Q: A loop methionine, flanked by another methionine and a cysteine, sits in the middle of this site on the META domain-containing protein from Xylanibacter caecicola. How does the starting minibinder, 63 residues in three helices, meet it?

Target: MKKFLTFIMASGFAVFMGSCGSSKSAAALSAIGGEWDVMEIDGSPVKVVEGQDAPFMGFDVAGKLVYGSAGCNRLTGGLNADAKTGKINFGALGSTRMMCHDMTNEDNMLRALGEITGYKIKADGTMTFGNDADKVLMVLKKRAK

Starting binder: GPTEEERDDFVDIRVEYIKKRRSGDADEKELKELREKGIEYQDLFKKYGLLEEADELIEKRLQ

Structure prediction before any mutation:
Amino acid sequence: MKKFLTFIMASGFAVFMGSCGSSKSAAALSAIGGEWDVMEIDGSPVKVVEGQDAPFMGFDVAGKLVYGSAGCNRLTGGLNADAKTGKINFGALGSTRMMCHDMTNEDNMLRALGEITGYKIKADGTMTFGNDADKVLMVLKKRAK
Amino acid sequence: GPTEEERDDFVDIRVEYIKKRRSGDADEKELKELREKGIEYQDLFKKYGLLEEADELIEKRLQ
């Protein structure tokens, strides 16, 4: 079993107080909260299909809920993530069972979700999902207001 | 409304589509044909409020 490393950053903001800088752990799960557009899957840009939802994932951290849309079908399930390790697992998500003429976004997204083991949030505000070999499987951007 | 035979056909088409999609053995033309036929039934069953019943039968077949 491969392990995902959590980054810890030291803070210098305590200098004027005369205390040692504190290490910052990976942000609590609150950092993944809210709704995120799926921008890329396996390195390919997502093309929104006319008449379908833009693929997205929502995280209700307090309620431990994952929800969203893969375009054709909606997703829902329990949030299974650990901010200390950066691990996340989507294997137990359920989906509706509609058929659409274009299933490309859904097929790609569901396959990637089944392979994801970890997440990272970058300084530019994007989130990435990856596997244990640090391959980026999905890139997400916080939804615009 | 839809007949029992139409319901069985719809369930069969959706189950076949899902299994072929999972296996990766079907080509895109075959998957497209299954989707198009399945969508015709889907529209019919949606019109009569019967999608939830069909979904339950599909889930039993996939377990």

A: That methionine is target M99, and binder R14, Y17, R35, I39 and Q42 gather around it. Nearby, binder R21 forms salt bridges with target E106 and D107, and binder E59 pairs with target R97. Every structure and outcome here comes from a computed prediction, with nothing measured in an experiment.

Q: The reference is the best design so far, initially the starting one. What does K47F do to it?

A: The modelled interface improves, and F47 joins the reference. Neither lysine nor phenylalanine at this helix 2 position keeps in touch with the target, and binder R35 loses its packing against target M99. The contacts do not explain the gain.

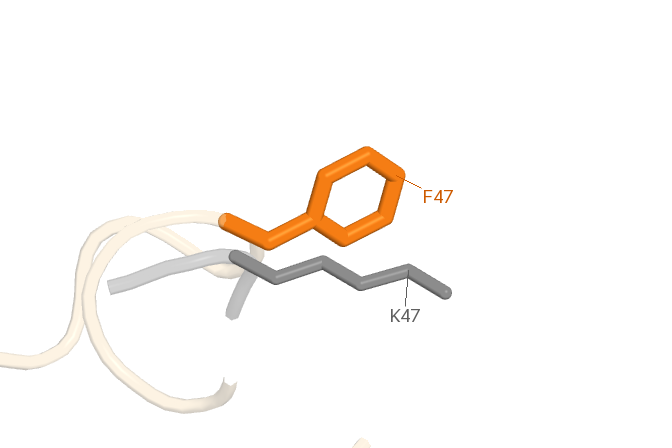
K47F is shown with the old side chain gray and the new one orange; target residues, blue in close-ups, are too distant to appear here. Throughout, dashed lines are the polar contacts of just the one model drawn; the text goes by what most predictions agree on, which may be fewer bonds.

Q: What about R14W+R21N+D55Y?

A: This trial is computed to be strongly unfavorable. In the reference, binder R14 hydrogen-bonds to the backbone of target R97 and lies against M99, binder R21 pairs with the target's acidic helix, and binder D55 rests on R97. The variant cannot be placed reliably, so its contacts are unknown, and no single edit can be blamed.

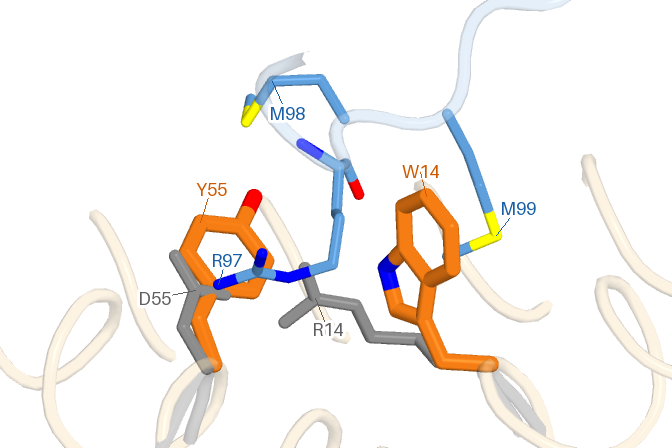
R14W and D55Y are laid onto the earlier pose beside target R97, M98 and M99.

Q: And R14K alone?

A: The modelled interface improves greatly, so K14 is carried forward. From helix 1, lysine keeps the hydrogen bond to the target R97 backbone and the contact with M99, and adds packing against R97. Binder R35 also returns to M99. A slimmer cation may fit beside the loop more easily than arginine's broad tip.

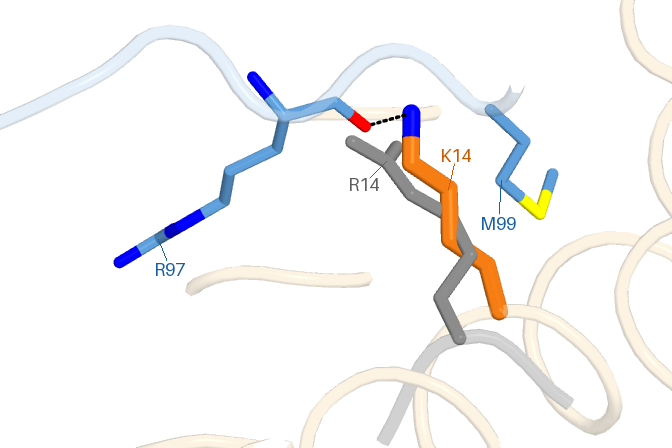
R14K is shown with target R97 and M99.

Q: How does R35H fare?

A: It is computed to be highly unfavorable. This helix 2 position still touches target M99 and hydrogen-bonds to the C100 backbone, but trades M103 for H101. Arginine's reach toward M103 may be what matters. Elsewhere, binder E59 gains packing on target R97 and binder E28 is no longer close to the like charge of target D107, without rescuing the design.

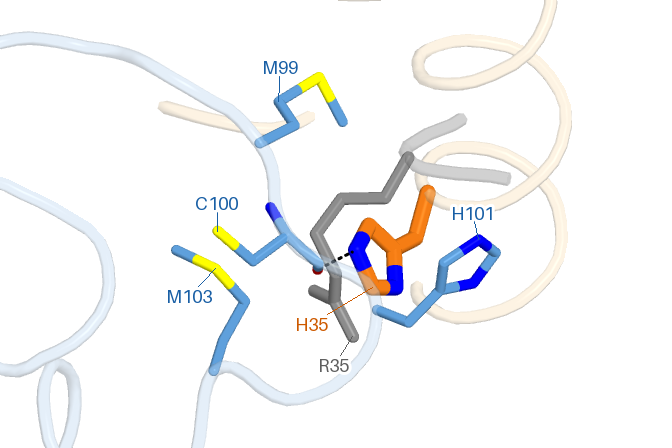
R35H appears among target M99, C100, H101 and M103.

Q: What comes of R22E+A54V+I58V?

A: Together they are computed to be favorable, and all three enter the reference. Binder R22 holds a positive charge near target R97, whereas E22 only grazes it, plausibly easing repulsion. Positions 54 and 58, in helix 3, have no lasting target contact before or after, while binder F10 now reaches target M99. The trial does not separate the three contributions.

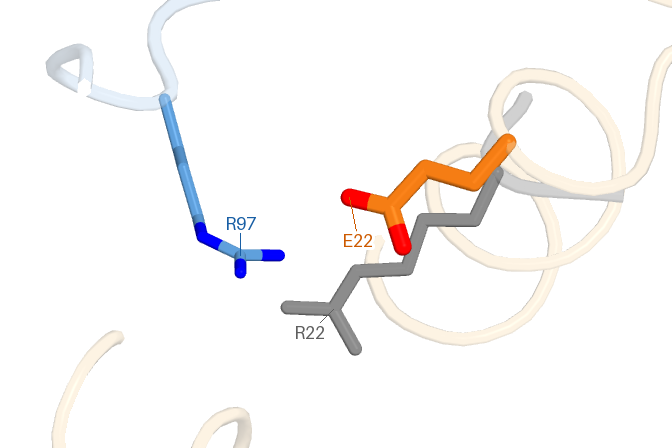
R22E is drawn beside target R97.

Q: What happens with I39L?

A: The modelled interface deteriorates. Both isomers reach from helix 2 to target M99, C100 and H101, so the partners alone offer no explanation. Isoleucine, which branches closer to the backbone, may match this stretch of loop better.

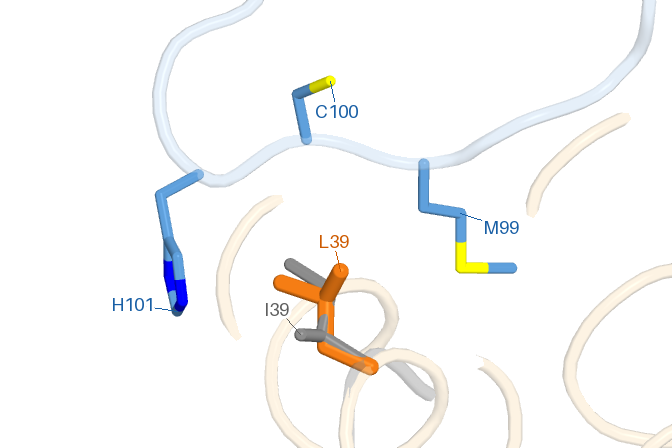
I39L is shown against target M99, C100 and H101.

Q: And with Y17Q?

A: That edit is computed to be unfavorable. Glutamine at this helix 1 position still touches target M99, as tyrosine does. Aromatic rings associate well with methionine sulfur, so the amide probably makes a poorer version of the same contact.

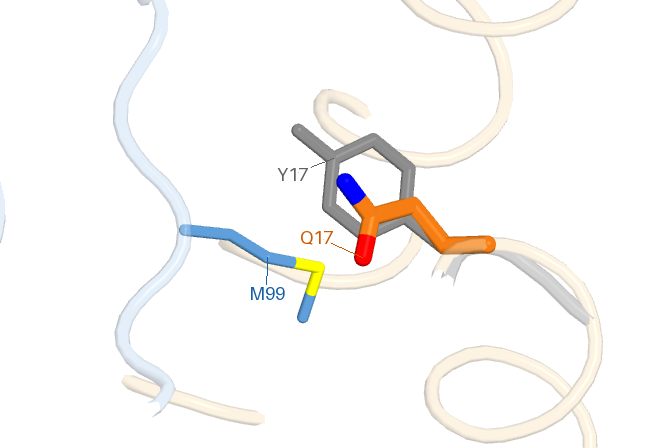
Y17Q is shown with target M99, the old binder laid onto the new pose.

Q: What does K14A+R21E+E59Y do?

A: The modelled interface deteriorates sharply, and the binder shifts. K14's hold on target R97 and M99 gives way to a faint touch between A14 and target F7. Position 21 loses its bridges to target E106 and D107; the glutamate pairs with target K3 and sits near the like-charged D107. Y59 rests on target L5 instead of bridging to R97, and binder F10 leaves M99. Charge reversal beside an acidic patch is a plausible cause, though it is not isolated.

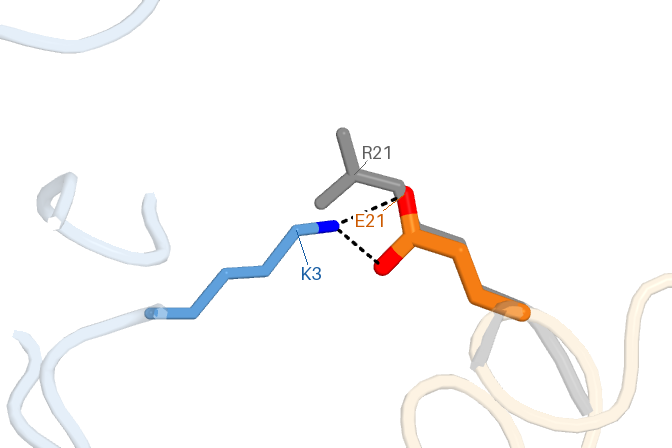
R21E is shown with target K3, the old binder laid onto the new pose.

Q: How about E36I?

A: The modelled interface is essentially unchanged, and the reference keeps E36. This helix 2 glutamate only brushes target H101, and isoleucine finds no stable partner, suggesting a peripheral position.

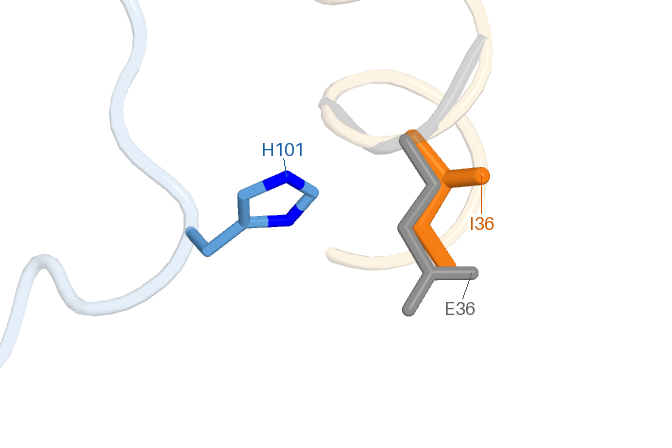
E36I is drawn near target H101.

Q: What is the result of E59P?

A: It is computed to be unfavorable. The salt bridge to target R97 dwindles to a glancing contact, and binder F10 comes away from target M99. Proline also lacks the backbone hydrogen that a helix uses, so distortion of helix 3 could matter more than the missing charge.

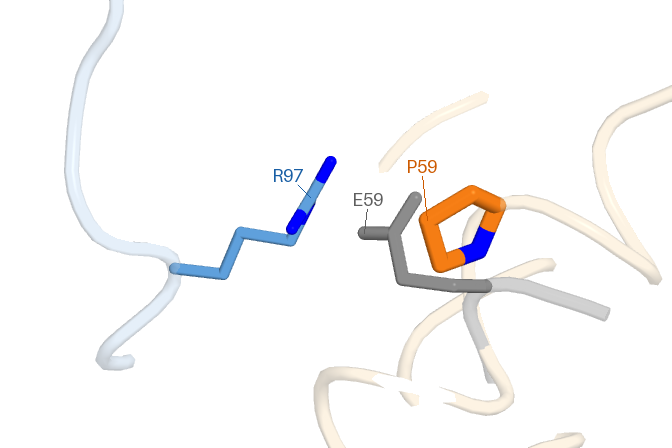
E59P appears beside target R97.

Q: And I39F?

A: Here the modelled interface deteriorates. Phenylalanine retains isoleucine's contacts with target M99, C100 and H101, but binder K14 no longer lies against M99. Since leucine also does worse, the position seems to need a particular shape as well as hydrophobicity.

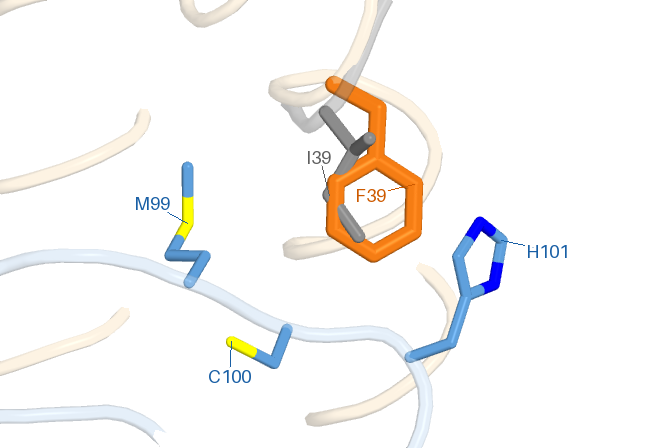
I39F is shown against target M99, C100 and H101.

Q: What follows from G38R?

A: The edit is computed to be very unfavorable. Binder G38, in helix 2, just skims target M99, and with arginine there the complex has no dependable predicted arrangement. Glycine probably leaves room for the target loop that a long side chain would fill.

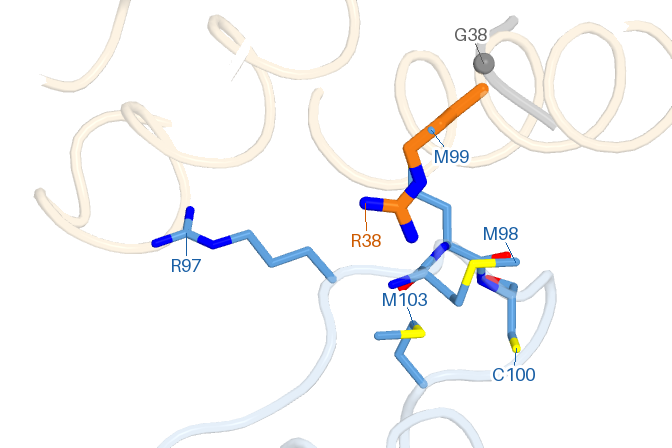
G38R is laid onto the earlier pose with target R97, M98, M99, C100 and M103.

Q: How does K14Q+R21M+L62D turn out?

A: The modelled interface deteriorates severely. The edits replace the binder lysine that holds target R97 and M99, the arginine that pairs with target E106 and D107, and a helix 3 leucine at the fringe of R97. No trustworthy pose emerges. Losing both positive side chains may be responsible, but the effects cannot be separated.

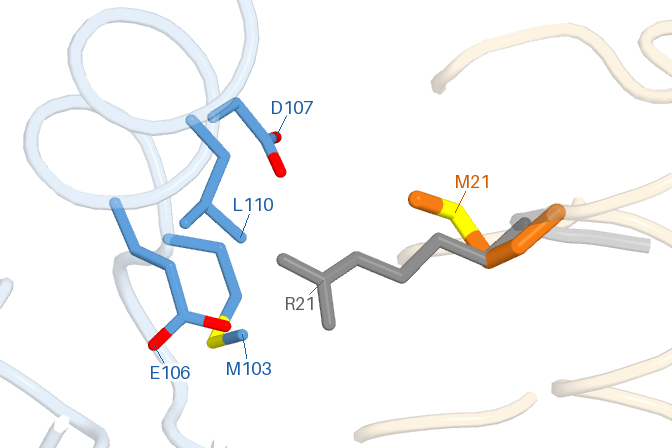
R21M is laid onto the earlier pose with target M103, E106, D107 and L110.

Q: What about E36P+E59Y+L62V?

A: The computed outcome is about level, so the reference stands. Binder position 36 gives up its light touch on target H101, Y59 loses the bridge to target R97, and V62 grazes R97 as leucine does. Also gone are binder F10's packing on M99, K14's packing on R97 and R35's hydrogen bond to target C100. The contacts do not explain this tolerance. Unless the other edits compensate, the E59 bridge is dispensable, which would point to proline itself as the trouble in E59P.

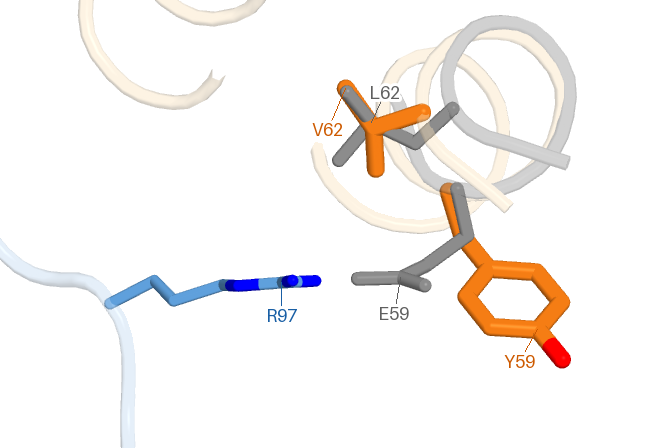
E59Y and L62V are drawn with target R97.

Q: And F10Y+R21I+E28K?

A: This combination is computed to be unfavorable. None of the new side chains holds a target contact. Position 10 leaves target M99, position 21 loses target E106 and D107, and position 28 no longer puts an acid near D107. The lost packing and salt bridges presumably outweigh any relief from repulsion, in unknown shares.

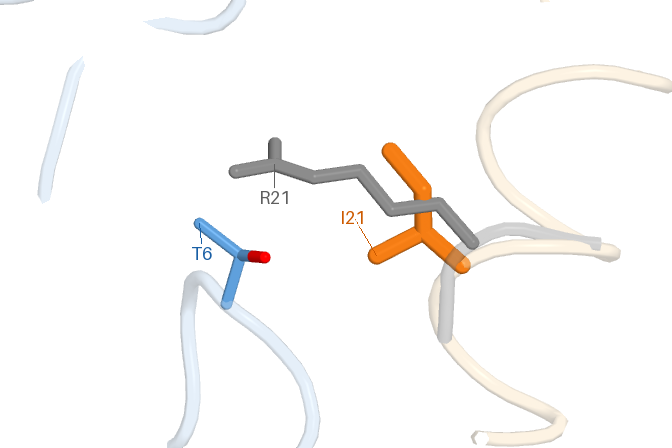
R21I is shown with target T6, the old binder laid onto the new pose.

Q: What does Y17R do?

A: The modelled interface deteriorates markedly. Arginine, like tyrosine, lies against target M99, so no lost partner accounts for it. Together with Y17Q, this suggests that M99 prefers an aromatic face to a flexible polar chain, with a charge less welcome still.

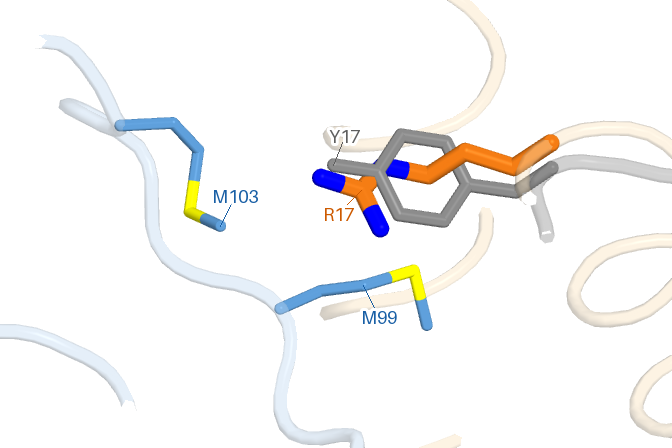
Y17R appears with target M99 and M103.

Q: How does Y17L+I18L+L51E compare?

A: It is computed to be strongly unfavorable. Binder L17 still meets target M99, but position 18 slips from packing against target R97 to skimming it. In helix 3, E51 loses leucine's contact with target M98, and binder Q42 loses M98 too. Thinner nonpolar cover over the loop is a likely reason, though no one edit is singled out.

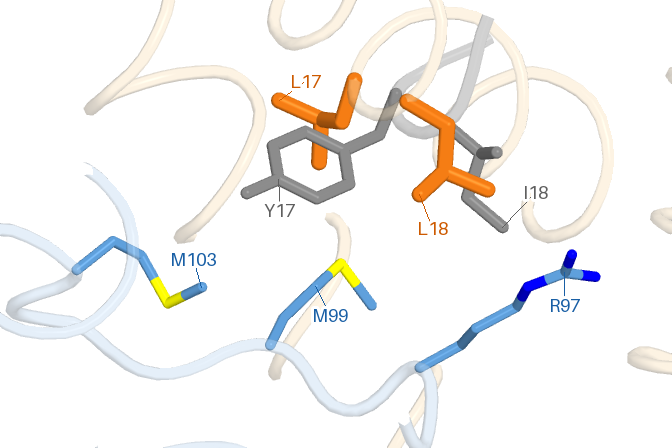
Y17L and I18L are shown with target R97, M99 and M103.

Q: What happens with E22Y?

A: The modelled interface holds steady, and E22 stays. A marginal contact with target R97 becomes an equally marginal one with target L110. Since a neutral ring does about as well, a negative charge seems unnecessary here.

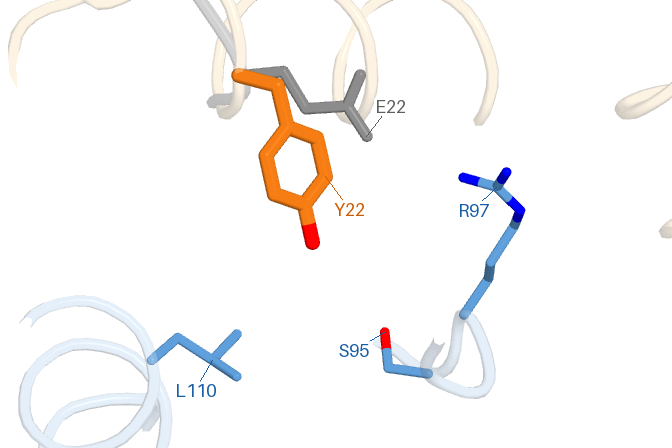
E22Y is drawn with target S95, R97 and L110.

Q: Which design is best overall?

A: The one carrying R14K+R22E+K47F+A54V+I58V. Its interface is confidently predicted and is computed to be far more favorable than the starting one.

Final binder: GPTEEERDDFVDIKVEYIKKRESGDADEKELKELREKGIEYQDLFKFYGLLEEVDELVEKRLQ

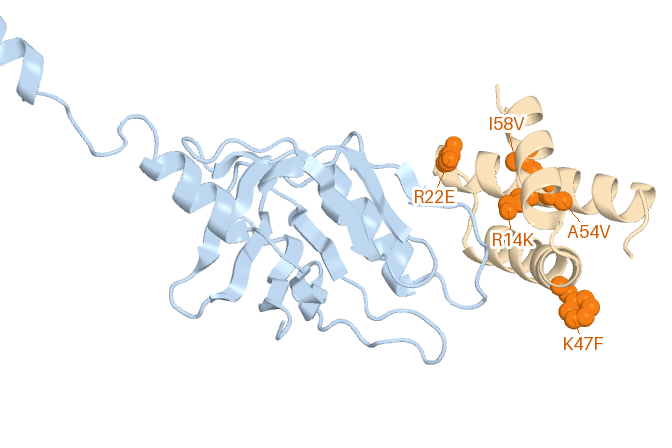
The whole final complex has the target in pale blue, the binder in pale orange and the side chains that differ from the start as orange spheres.

Q: So what does this target want from a binder?

A: The predictions favor a close fit around the target loop from R97 to H101, centered on M99. On the binder, single edits support lysine at 14 to meet the R97 backbone, tyrosine at 17 against M99, arginine at 35 reaching M103, glycine at 38 to leave room, and isoleucine at 39 along the loop.

Combined edits suggest, less firmly, keeping binder R21 opposite target E106 and D107, and nonpolar F10, I18 and L51 against target M99, R97 and M98 respectively. Binder Q42 hydrogen-bonds to the M99 backbone but is never varied. Binder positions 22 and 36 look tolerant, and the salt bridge from 59 may be optional.

The predictions disfavor bulk at binder position 38, glutamine or arginine at 17, histidine at 35, leucine or phenylalanine at 39, proline at 59, and combinations that strip the positive charges from 14 and 21.